Reshaping an antibody Fv against an actinomycete acyl carrier protein

A tryptophan at the end of a helix, just ahead of a glycine-led loop, is the landmark of this site on an acyl carrier protein from Actinomycetes. The binder is an antibody Fv. Nothing here is measured: every structure and outcome is computed.

Target sequence: MEKTAVLAQLKEYLETEVLRDTAIELTDETPLLEWGILTSLMTAQLVGHIRESYGLYVPAEKVVGAHFRNLDSITDLVLELDGDPHARI

Starting Fv: VH: EVHLLESGGNLVQPGGSLRLSCAASGFVVKFFDMSWVRQAPGKGLEWVSGVQGNTDDTDYADAVKGRFTITRDNSKNTLYLQMNSLRAEDTAIYYCAKMVQSDIEFNGGSWGQGTLVTVSS VL: DIQMTQSPSSLSASVGDRVTITCQASQDISDYLAWYQQKPGKAPELRIYDGSSLDTGVPSRFSGSGSGTDFTFTISSLQPEDIATYYCQQYYTGRVTFGPGTKVDIK

Co-folded model of the target and the binder:
């Protein structure tokens, strides 16, 4: 799984599902929590999307601000989970 | 960083109209409670109108209801206030504000520098 | 609408003094109360939210307390740069309201 491809896919998901009626274009460092893009509900939906798209289980202890603050950190989490046999569904 | 910039304040005769704009950056206007707050010369802060984040629900102070309309354009990340049937008592600096909200995690308020509306015969 | 009152309407104090401003709501607003500082010719700036939480970068000499109907804003050691008018604001309802303001001056 390639970092640039995962980042682009997550970017498109958020821009399509959360930001669709806006002109906002996300960068890999856009502060998703502080800008109101990722609420608790939207984060749960994103976790579900990661499961559906990559077959990866995100442990509850990983659903924290350090992993979800921007696209770069979420992408790194996905790549970490992809390398973990226990995260495969 | 949050930034709000109001524009459209002008001198207008009683009965006239103005449209104020508030260009926002550093946050997505769609998700936050936004308000117009005014301050007449030498007076305190008076809430004028607001729109709730996520719901598009709007409300107005009694003094302006039926004359003013708040709108939010998410595609421009911009808040508007259409002011009709203006009166001398509407003379004020008008501030655009990202409001402090109940029960949100990244809570903070930010205000623009204001735009002056003068209604004078 | 929820009416807000403030006391005193103005005060003068010396540098280093403890300053206390009170705000009262016409009904229970939980802790949904903010304190703003407005310096002459400037926009208001948030200092305290949720009754007692400091906004980012606000000096620790500022504090807030209270819940329900009675709220207090305190400057523990007044500095020259604290000359301003201070407003409380409730956000318990979407129809927010402000207190009338308290003007703080240095003697």
């Amino acid at each position: 799984m390639e970092k640039t491809a995962v980042l682009a896919q997550l970017k498109e998901y958020l821009e399509t599902e959360v930001l669709r009626d806006t002109a906002i274009e996300l960068t890999d460092e856009t502060p998703l929590l502080e800008w109101g893009i990722l609420t608790s509900l939207m984060t749960a939906q994103l976790v579900g999307h990661i499961r559906e798209s990559y077959g990866l289980y995100v442990p509850a202890e990983k659903v924290v601000g350090a992993h979800f603050r921007n696209l770069d950190s979420i992408t790194d989490l996905v790549l970490e989970l992809d390398g973990d046999p226990h995260a495969r569904i | 960083e949050v930034h709000l910039l109001e524009s459209g304040g002008n001198l207008v005769q009683p009965g006239g109209s103005l449209r104020l704009s508030c260009a926002a950056s550093g946050f997505v206007v769609k998700f936050f409670d936004m308000s117009w707050v005014r301050q007449a010369p030498g007076k305190g802060l008076e809430w004028v109108s607001g729109v709730q984040g996520n719901t598009d629900d709007t409300d107005y102070a009694d003094a302006v209801k039926g004359r003013f309309t708040i709108t939010r354009d998410n595609s421009k990340n911009t808040l508007y206030l259409q002011m009709n049937s203006l009166r001398a008592e509407d003379t004020a600096i008008y501030y655009c504000a990202k409001m402090v909200q109940s029960d949100i995690e990244f809570n903070g308020g930010s205000w623009g520098q204001g735009t002056l509306v003068t209604v004078s015969s | 609408d929820i009416q807000m009152t403030q006391s005193p309407s103005s005060l003068s104090a010396s540098v280093g003094d403890r300053v206390t401003i009170t705000c009262q709501a016409s009904q229970d607003i939980s802790d949904y109360l903010a304190w703003y500082q407005q310096k002459p010719g400037k926009a208001p700036e948030l200092r305290i939210y949720d009754g007692s939480s400091l906004d980012t970068g606000v000096p620790s000499r500022f504090s807030g307390s209270g819940s329900g109907t009675d709220f207090t804003f305190t400057i523990s050691s007044l500095q020259p740069e604290d000359i301003a008018t201070y407003y409380c604001q409730q956000y318990y309802t979407g129809r927010v309201t402000f207190g009338p303001g308290t003007k703080v001056d240095i003697k």

H: and L: mark the binder's heavy and light chains, and residues without a prefix belong to the target. Numbering runs sequentially along each chain and follows no antibody scheme. Each mutant is built on, and compared with, the best design so far, called the template.

1. This mutant combines H:Phe32Ser and H:Phe106Ile. The first ring, in CDR-H1, lies against Trp35 and Gly36, and the second, in CDR-H3, against Leu33 and Glu34. Modeling suggests that the binder loses much of its affinity. No reliable bound structure emerges. Losing aromatic surface in both loops is a plausible cause, but neither change can be blamed alone.

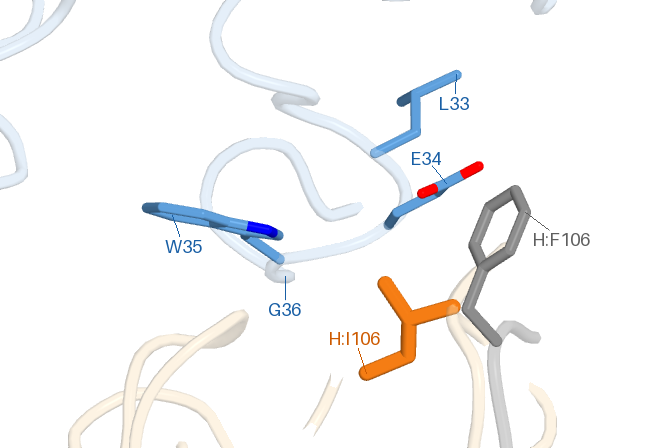
H:Phe106Ile near Leu33, Glu34, Trp35 and Gly36, with the old side chain gray, the new one orange and target residues blue. Here and below, any dashes link polar atoms that lie close in one sampled model; the text counts only contacts that most of the models share.

2. H:Gly26Glu replaces a CDR-H1 glycine whose backbone hydrogen-bonds to Trp35, and H:Glu105Trp replaces a CDR-H3 glutamate with no stable contact. Of the two designs, the better predicted binder is the mutant, which becomes the template. H:Trp105 settles against Leu33, Thr39, Thr43, Val63, Val64, Gly65 and Phe68 and hydrogen-bonds to Thr43, while H:Glu26 only grazes Glu34 and Trp35. An indole suits such a largely nonpolar patch with a hydroxyl in reach, though this pair cannot apportion the credit.

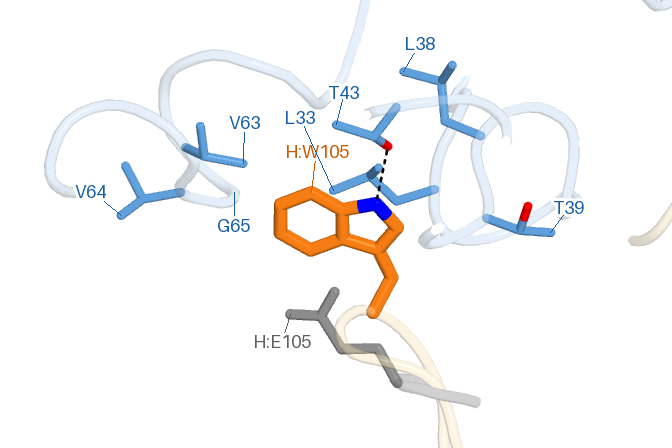
H:Glu105Trp among Leu33, Thr39, Thr43, Val63 and Val64, with the old binder laid onto the new pose.

3. H:Phe106Arg replaces a ring that now rests on Thr39. Under this change, predicted affinity goes down. The arginine finds no lasting partner on the target. A flexible, charged side chain may support the loop next to H:Trp105 less well than an aromatic one.

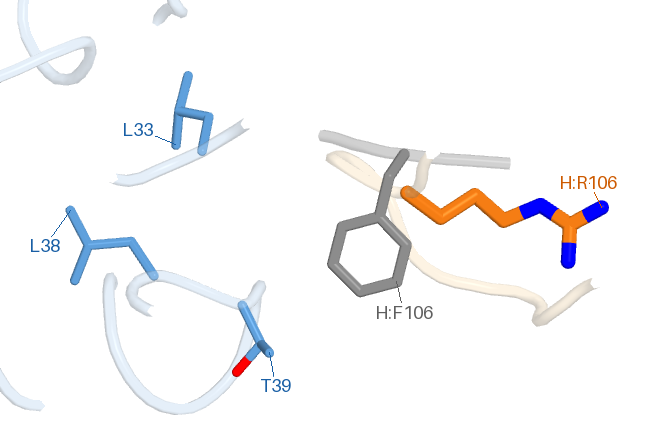
H:Phe106Arg with Leu33, Leu38 and Thr39.

4. H:Val28Ser and H:Phe31Leu both alter CDR-H1. The valine touches Ile24, Trp35 and Ile37 and shares a main-chain hydrogen bond with Trp35, while the phenylalanine covers Val18, Leu19, Gly36 and Ile37. Carrying both changes, the Fv is predicted to be a far weaker binder than the template. It cannot be placed on the target with confidence. Serine seems a poor match for the valine's greasy surroundings, but its effect is not separated from the leucine's.

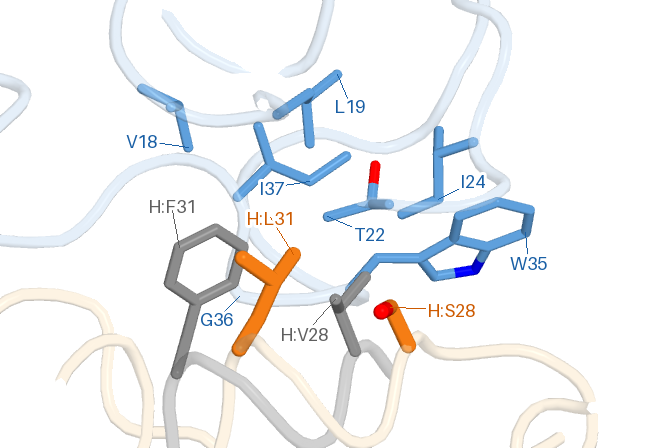
H:Phe31Leu and H:Val28Ser with Val18, Leu19, Ile24, Trp35 and Ile37.

5. H:Lys30Leu replaces a CDR-H1 lysine that forms a salt bridge with Asp21 and hydrogen-bonds to the Val18 backbone. Modeling suggests that the binder loses affinity. Leucine merely brushes Thr22, and framework residue H:Asn74 also loses its hydrogen bond to Asp21. This acidic edge probably favors a positive hydrogen-bond donor, which leucine cannot supply.

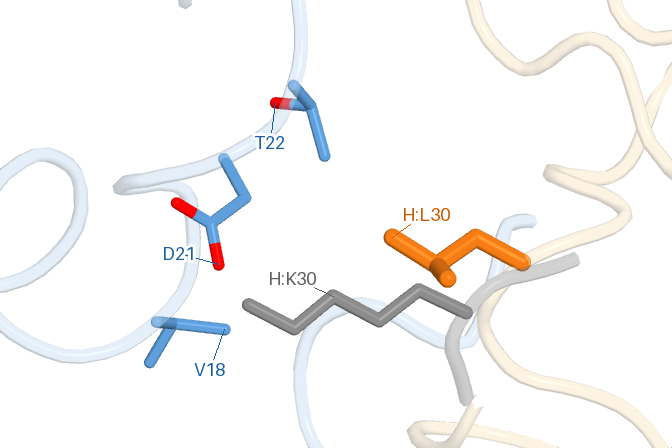
H:Lys30Leu with Val18, Asp21 and Thr22.

6. H:Phe32Leu, H:Asp103Asn and H:Phe106Tyr come together. In the template, H:Phe32 contacts Trp35 and Gly36, H:Phe106 contacts Thr39, and H:Asp103 in CDR-H3 touches Thr39 and hydrogen-bonds to the side chain and backbone of Ser40. Between template and mutant, the better predicted binder is the template. H:Leu32 hardly reaches Gly36, H:Asn103 holds Ser40 only through the main chain, and H:Tyr106 moves to Glu34. Thinner packing on Trp35 and a looser hold on Ser40 could both contribute.

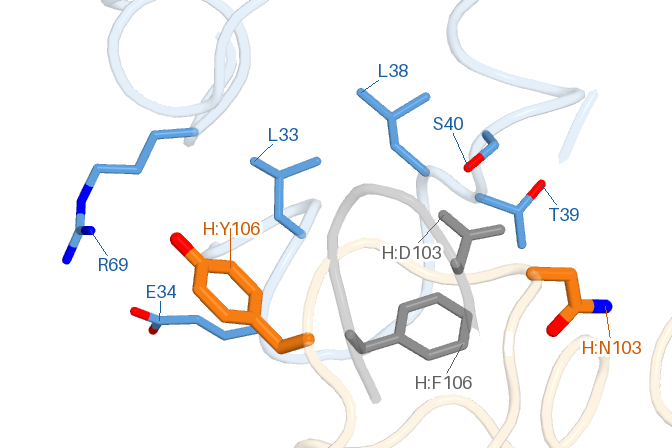
H:Asp103Asn and H:Phe106Tyr with Leu33, Glu34, Thr39 and Ser40.

7. H:Trp105Gly removes the indole that spans the patch from Leu33 to Phe68 and bonds to Thr43. Under this change, computed affinity falls sharply, and no trustworthy complex is found. This single change shows how much the template depends on the tryptophan. Glycine presumably leaves the patch uncovered and makes the loop floppier too.

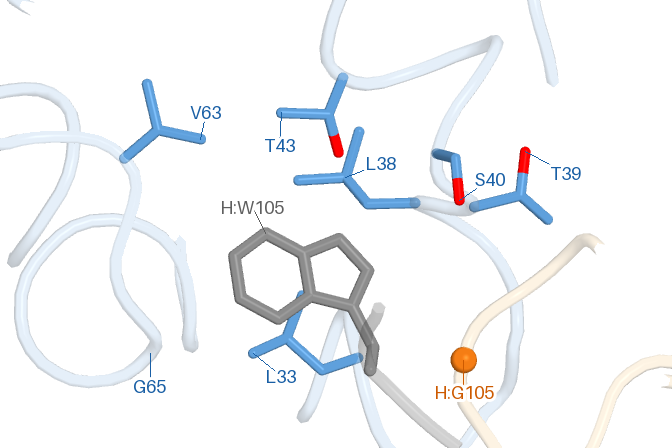
H:Trp105Gly among Leu33, Thr39, Thr43 and Val63, with the mutant laid onto the earlier design's pose.

8. H:Phe31Gln puts an amide in place of the ring that lies over Val18, Leu19, Gly36 and Ile37. Carrying it, the Fv is expected to be a far stronger binder, and it becomes the template. Glutamine still touches Val18 and Gly36 and adds a hydrogen bond to the Gly36 backbone, while H:Val28 picks up Leu19. The likely lesson is that a nonpolar-looking loop still exposes main-chain groups, which a ring can cover but an amide can satisfy.

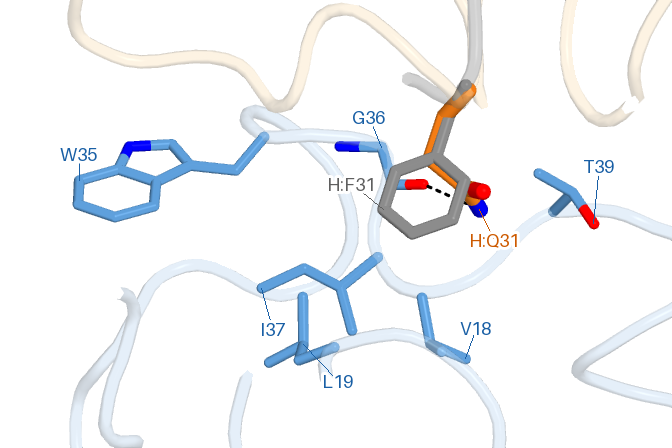
H:Phe31Gln with Val18, Leu19, Gly36 and Ile37.

9. H:Glu26Gly restores the original glycine where glutamate now leans on Trp35, and H:Asn54Gly trims a CDR-H2 residue with no persistent contact. Modeling suggests that the binder retains about the same affinity, so the template is kept. H:Gly26 skims Glu34 and Trp35, and H:Gly54 remains unengaged. Unless their effects cancel, neither side chain matters much, which points to H:Trp105 as the source of the gain in mutant 2.

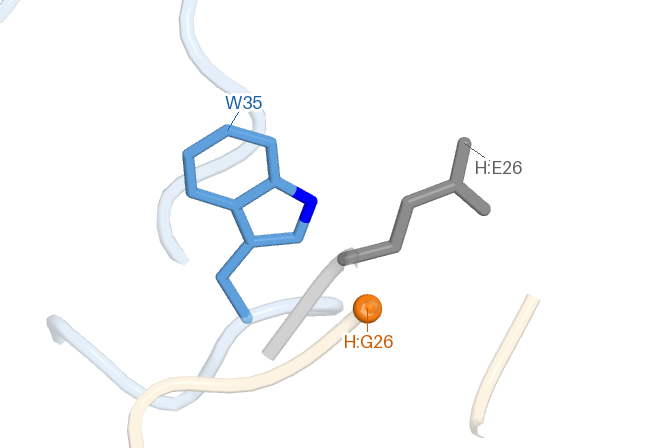
H:Glu26Gly beside Trp35.

10. H:Glu26Gly is now joined by H:Gly53Ala and H:Phe106Tyr. The glutamate touches Trp35 and the phenylalanine Thr39, while the CDR-H2 glycine has no regular partner. Of the two designs, the mutant is the better predicted binder, and all three changes pass into the template. None of the new residues makes firm contact. However, H:Gln31 gains a hydrogen bond to the Ile37 backbone and H:Asn107 bonds to the backbones of Leu33 and Glu34, while some bonding to Ser40 is lost. The benefit looks indirect, perhaps a repositioning of the loops, and cannot be assigned to one change.

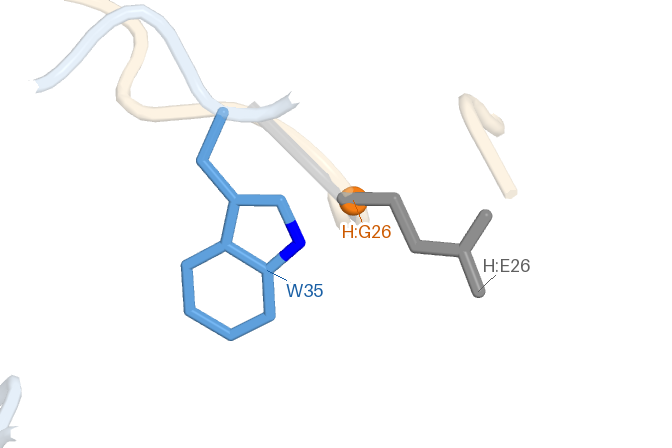
H:Glu26Gly, one of this mutant's changes, next to Trp35.

11. This mutant carries H:Gln31Asn, H:Asp103Asn and H:Ile104Ala. The glutamine bonds to the backbones of Gly36 and Ile37, and both CDR-H3 residues sit against Ser40, with the aspartate bonding to its backbone. Under these changes, predicted affinity drops steeply. There is no dependable pose to inspect. A shorter amide may fall short of the target loop, but the CDR-H3 changes could equally be responsible.

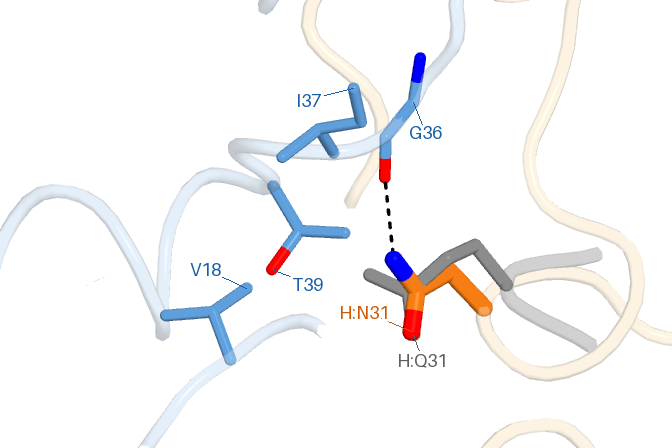
H:Gln31Asn with Val18, Gly36, Ile37 and Thr39.

12. H:Ile104Val takes a single carbon from the side chain resting on Ser40. Carrying it, the Fv is predicted to bind far more weakly than the template. Valine scarcely meets Ser40, H:Asp103 lets go of that serine, and H:Gln31 loses its bond to Ile37, although H:Tyr106 gains contact with Leu33 and Glu34. So large an effect suggests that isoleucine helps set the shape of CDR-H3.

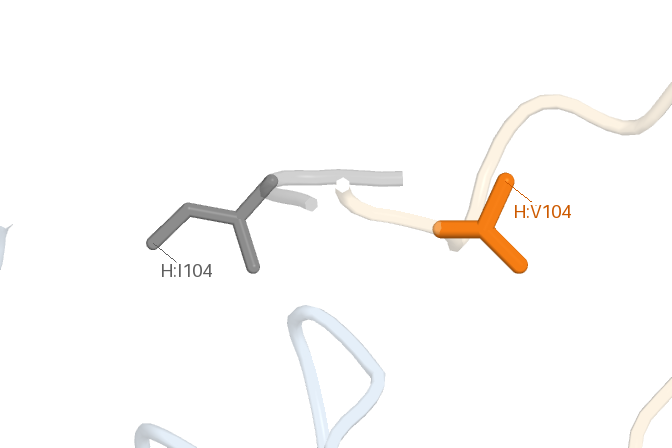
H:Ile104Val, with the old binder laid onto the new pose and no target residue close enough to draw.

13. H:Phe27Tyr adds a hydroxyl to a CDR-H1 ring that lies against Trp35. Modeling suggests that the binder loses affinity. Tyrosine makes only glancing contact with Glu34 and Trp35, and the bonds from H:Gln31 to Ile37 and from H:Asn107 to Leu33 and Glu34 disappear. The polar tip on a rigid ring may be hard to accommodate here.

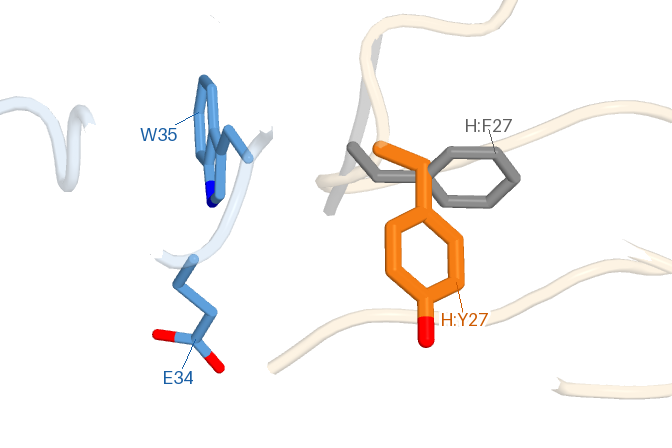
H:Phe27Tyr with Glu34 and Trp35.

14. H:Val28Ala, H:Ile104Thr and H:Asn107Ser involve both contacting loops. The valine nestles among Leu19, Ile24, Trp35 and Ile37, the isoleucine meets Ser40, and the asparagine bonds to the Leu33 and Glu34 backbones. Between template and mutant, the template is by far the better predicted binder. The mutant has no convincing binding mode. Each new side chain is smaller, so lost packing and lost reach are both plausible causes.

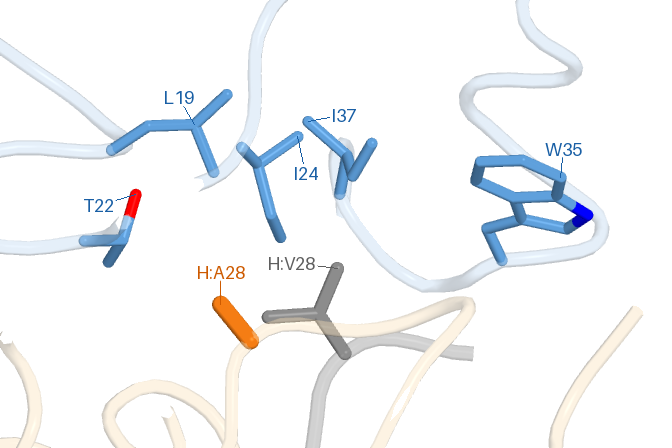
H:Val28Ala with Leu19, Thr22, Ile24, Trp35 and Ile37.

15. H:Ile104Glu places a negative charge where isoleucine contacts Ser40. Under this change, modeled affinity goes down a long way. Glutamate has no sustained contact, H:Trp105 slips away from Leu38 and Phe68, and H:Gln31 loses its bond to Ile37. As with valine, the disturbance spreads beyond the changed residue, which fits a structural role for the isoleucine.

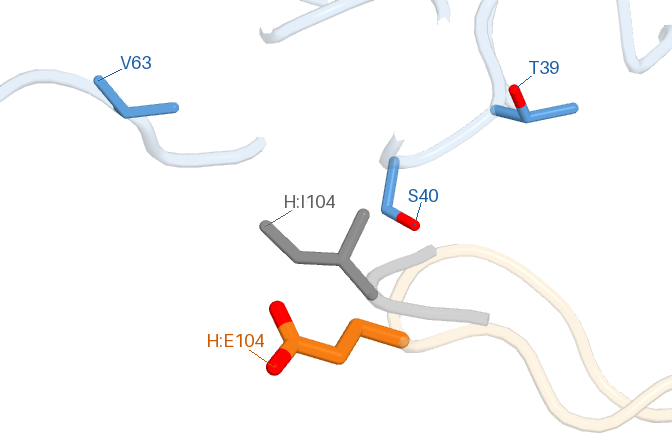
H:Ile104Glu with Thr39, Ser40 and Val63.

16. H:Phe27Met exchanges the ring on Trp35 for a flexible nonpolar chain. Carrying it, the Fv is expected to bind about as well as the template, which stays in place. Methionine touches Trp35 only lightly. The same hydrogen bonds vanish as with tyrosine, but here H:Asp103 and H:Ile104 regain bonds to Ser40. That trade may offset the loss, or methionine may simply fit more easily.

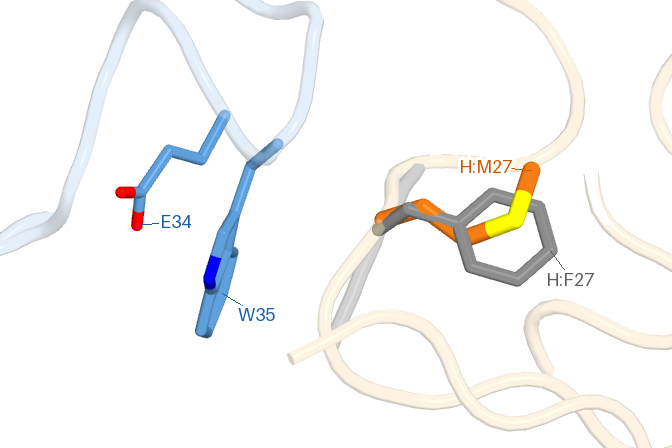
H:Phe27Met with Glu34 and Trp35.

17. H:Val28Thr and H:Lys30Arg alter the valine set among Leu19, Ile24, Trp35 and Ile37 and the lysine that engages Val18, Asp21 and Thr22. Modeling suggests that the binder loses a great deal of affinity. Threonine keeps Ile37 and the main-chain bond to Trp35, but trades its other packing for Thr22. Arginine preserves the Asp21 salt bridge, yet drops the Val18 bond and approaches the like-charged Arg20. The hydrogen bonding of H:Gln31 also shifts from Gly36 and Ile37 to Val18. A hydroxyl in a nonpolar cluster and charge repulsion are both reasonable suspects.

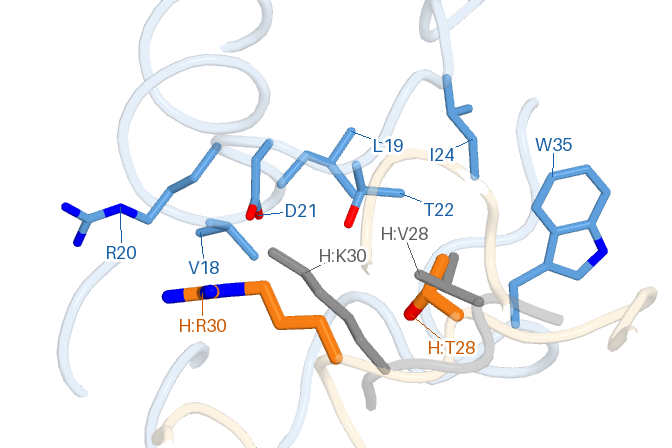
H:Val28Thr and H:Lys30Arg with Val18, Leu19, Arg20, Asp21, Thr22 and Trp35.

The best design overall is mutant 10, which is predicted to bind far better than the starting Fv and has a confidently modeled interface. It carries H:Phe31Gln, H:Gly53Ala, H:Glu105Trp and H:Phe106Tyr, with H:Gly26 restored.

Final Fv: VH: EVHLLESGGNLVQPGGSLRLSCAASGFVVKQFDMSWVRQAPGKGLEWVSGVQANTDDTDYADAVKGRFTITRDNSKNTLYLQMNSLRAEDTAIYYCAKMVQSDIWYNGGSWGQGTLVTVSS VL: DIQMTQSPSSLSASVGDRVTITCQASQDISDYLAWYQQKPGKAPELRIYDGSSLDTGVPSRFSGSGSGTDFTFTISSLQPEDIATYYCQQYYTGRVTFGPGTKVDIK

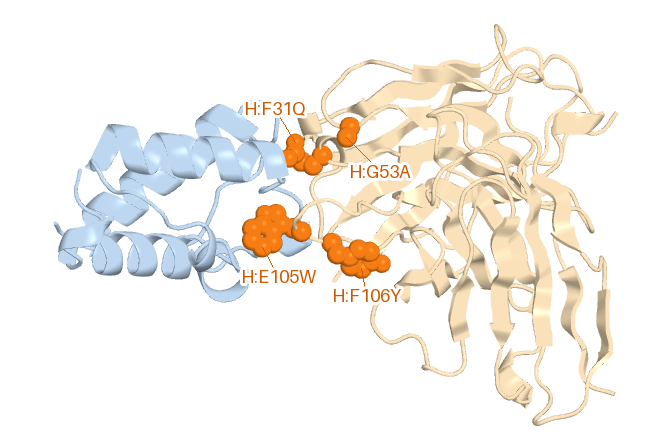
The final complex, with the target pale blue, the binder pale orange and the side chains that differ from the start as orange spheres.

For this target, the predictions favor an interface carried by CDR-H1 and CDR-H3. In CDR-H3, they favor a large aromatic, H:Trp105, that covers the patch around Leu33, Val63 and Phe68 and bonds to Thr43, with H:Ile104 beside it. In CDR-H1, they favor the amide of H:Gln31 against the Gly36 and Ile37 backbone and the positive charge of H:Lys30 at Asp21. Position H:27 accepts nonpolar phenylalanine or methionine.

The case for nonpolar H:Val28 and aromatic H:Phe32 around Trp35 is less direct, because they are only changed in combination. The same holds for the hydrogen-bonding H:Asp103 and H:Asn107.

The predictions argue against removing the indole at H:105, shortening or charging H:104, and placing leucine at H:30, arginine at H:106 or tyrosine at H:27. Even conservative swaps can be costly here. What the models favor is close nonpolar packing together with polar groups that reach the target's exposed backbone.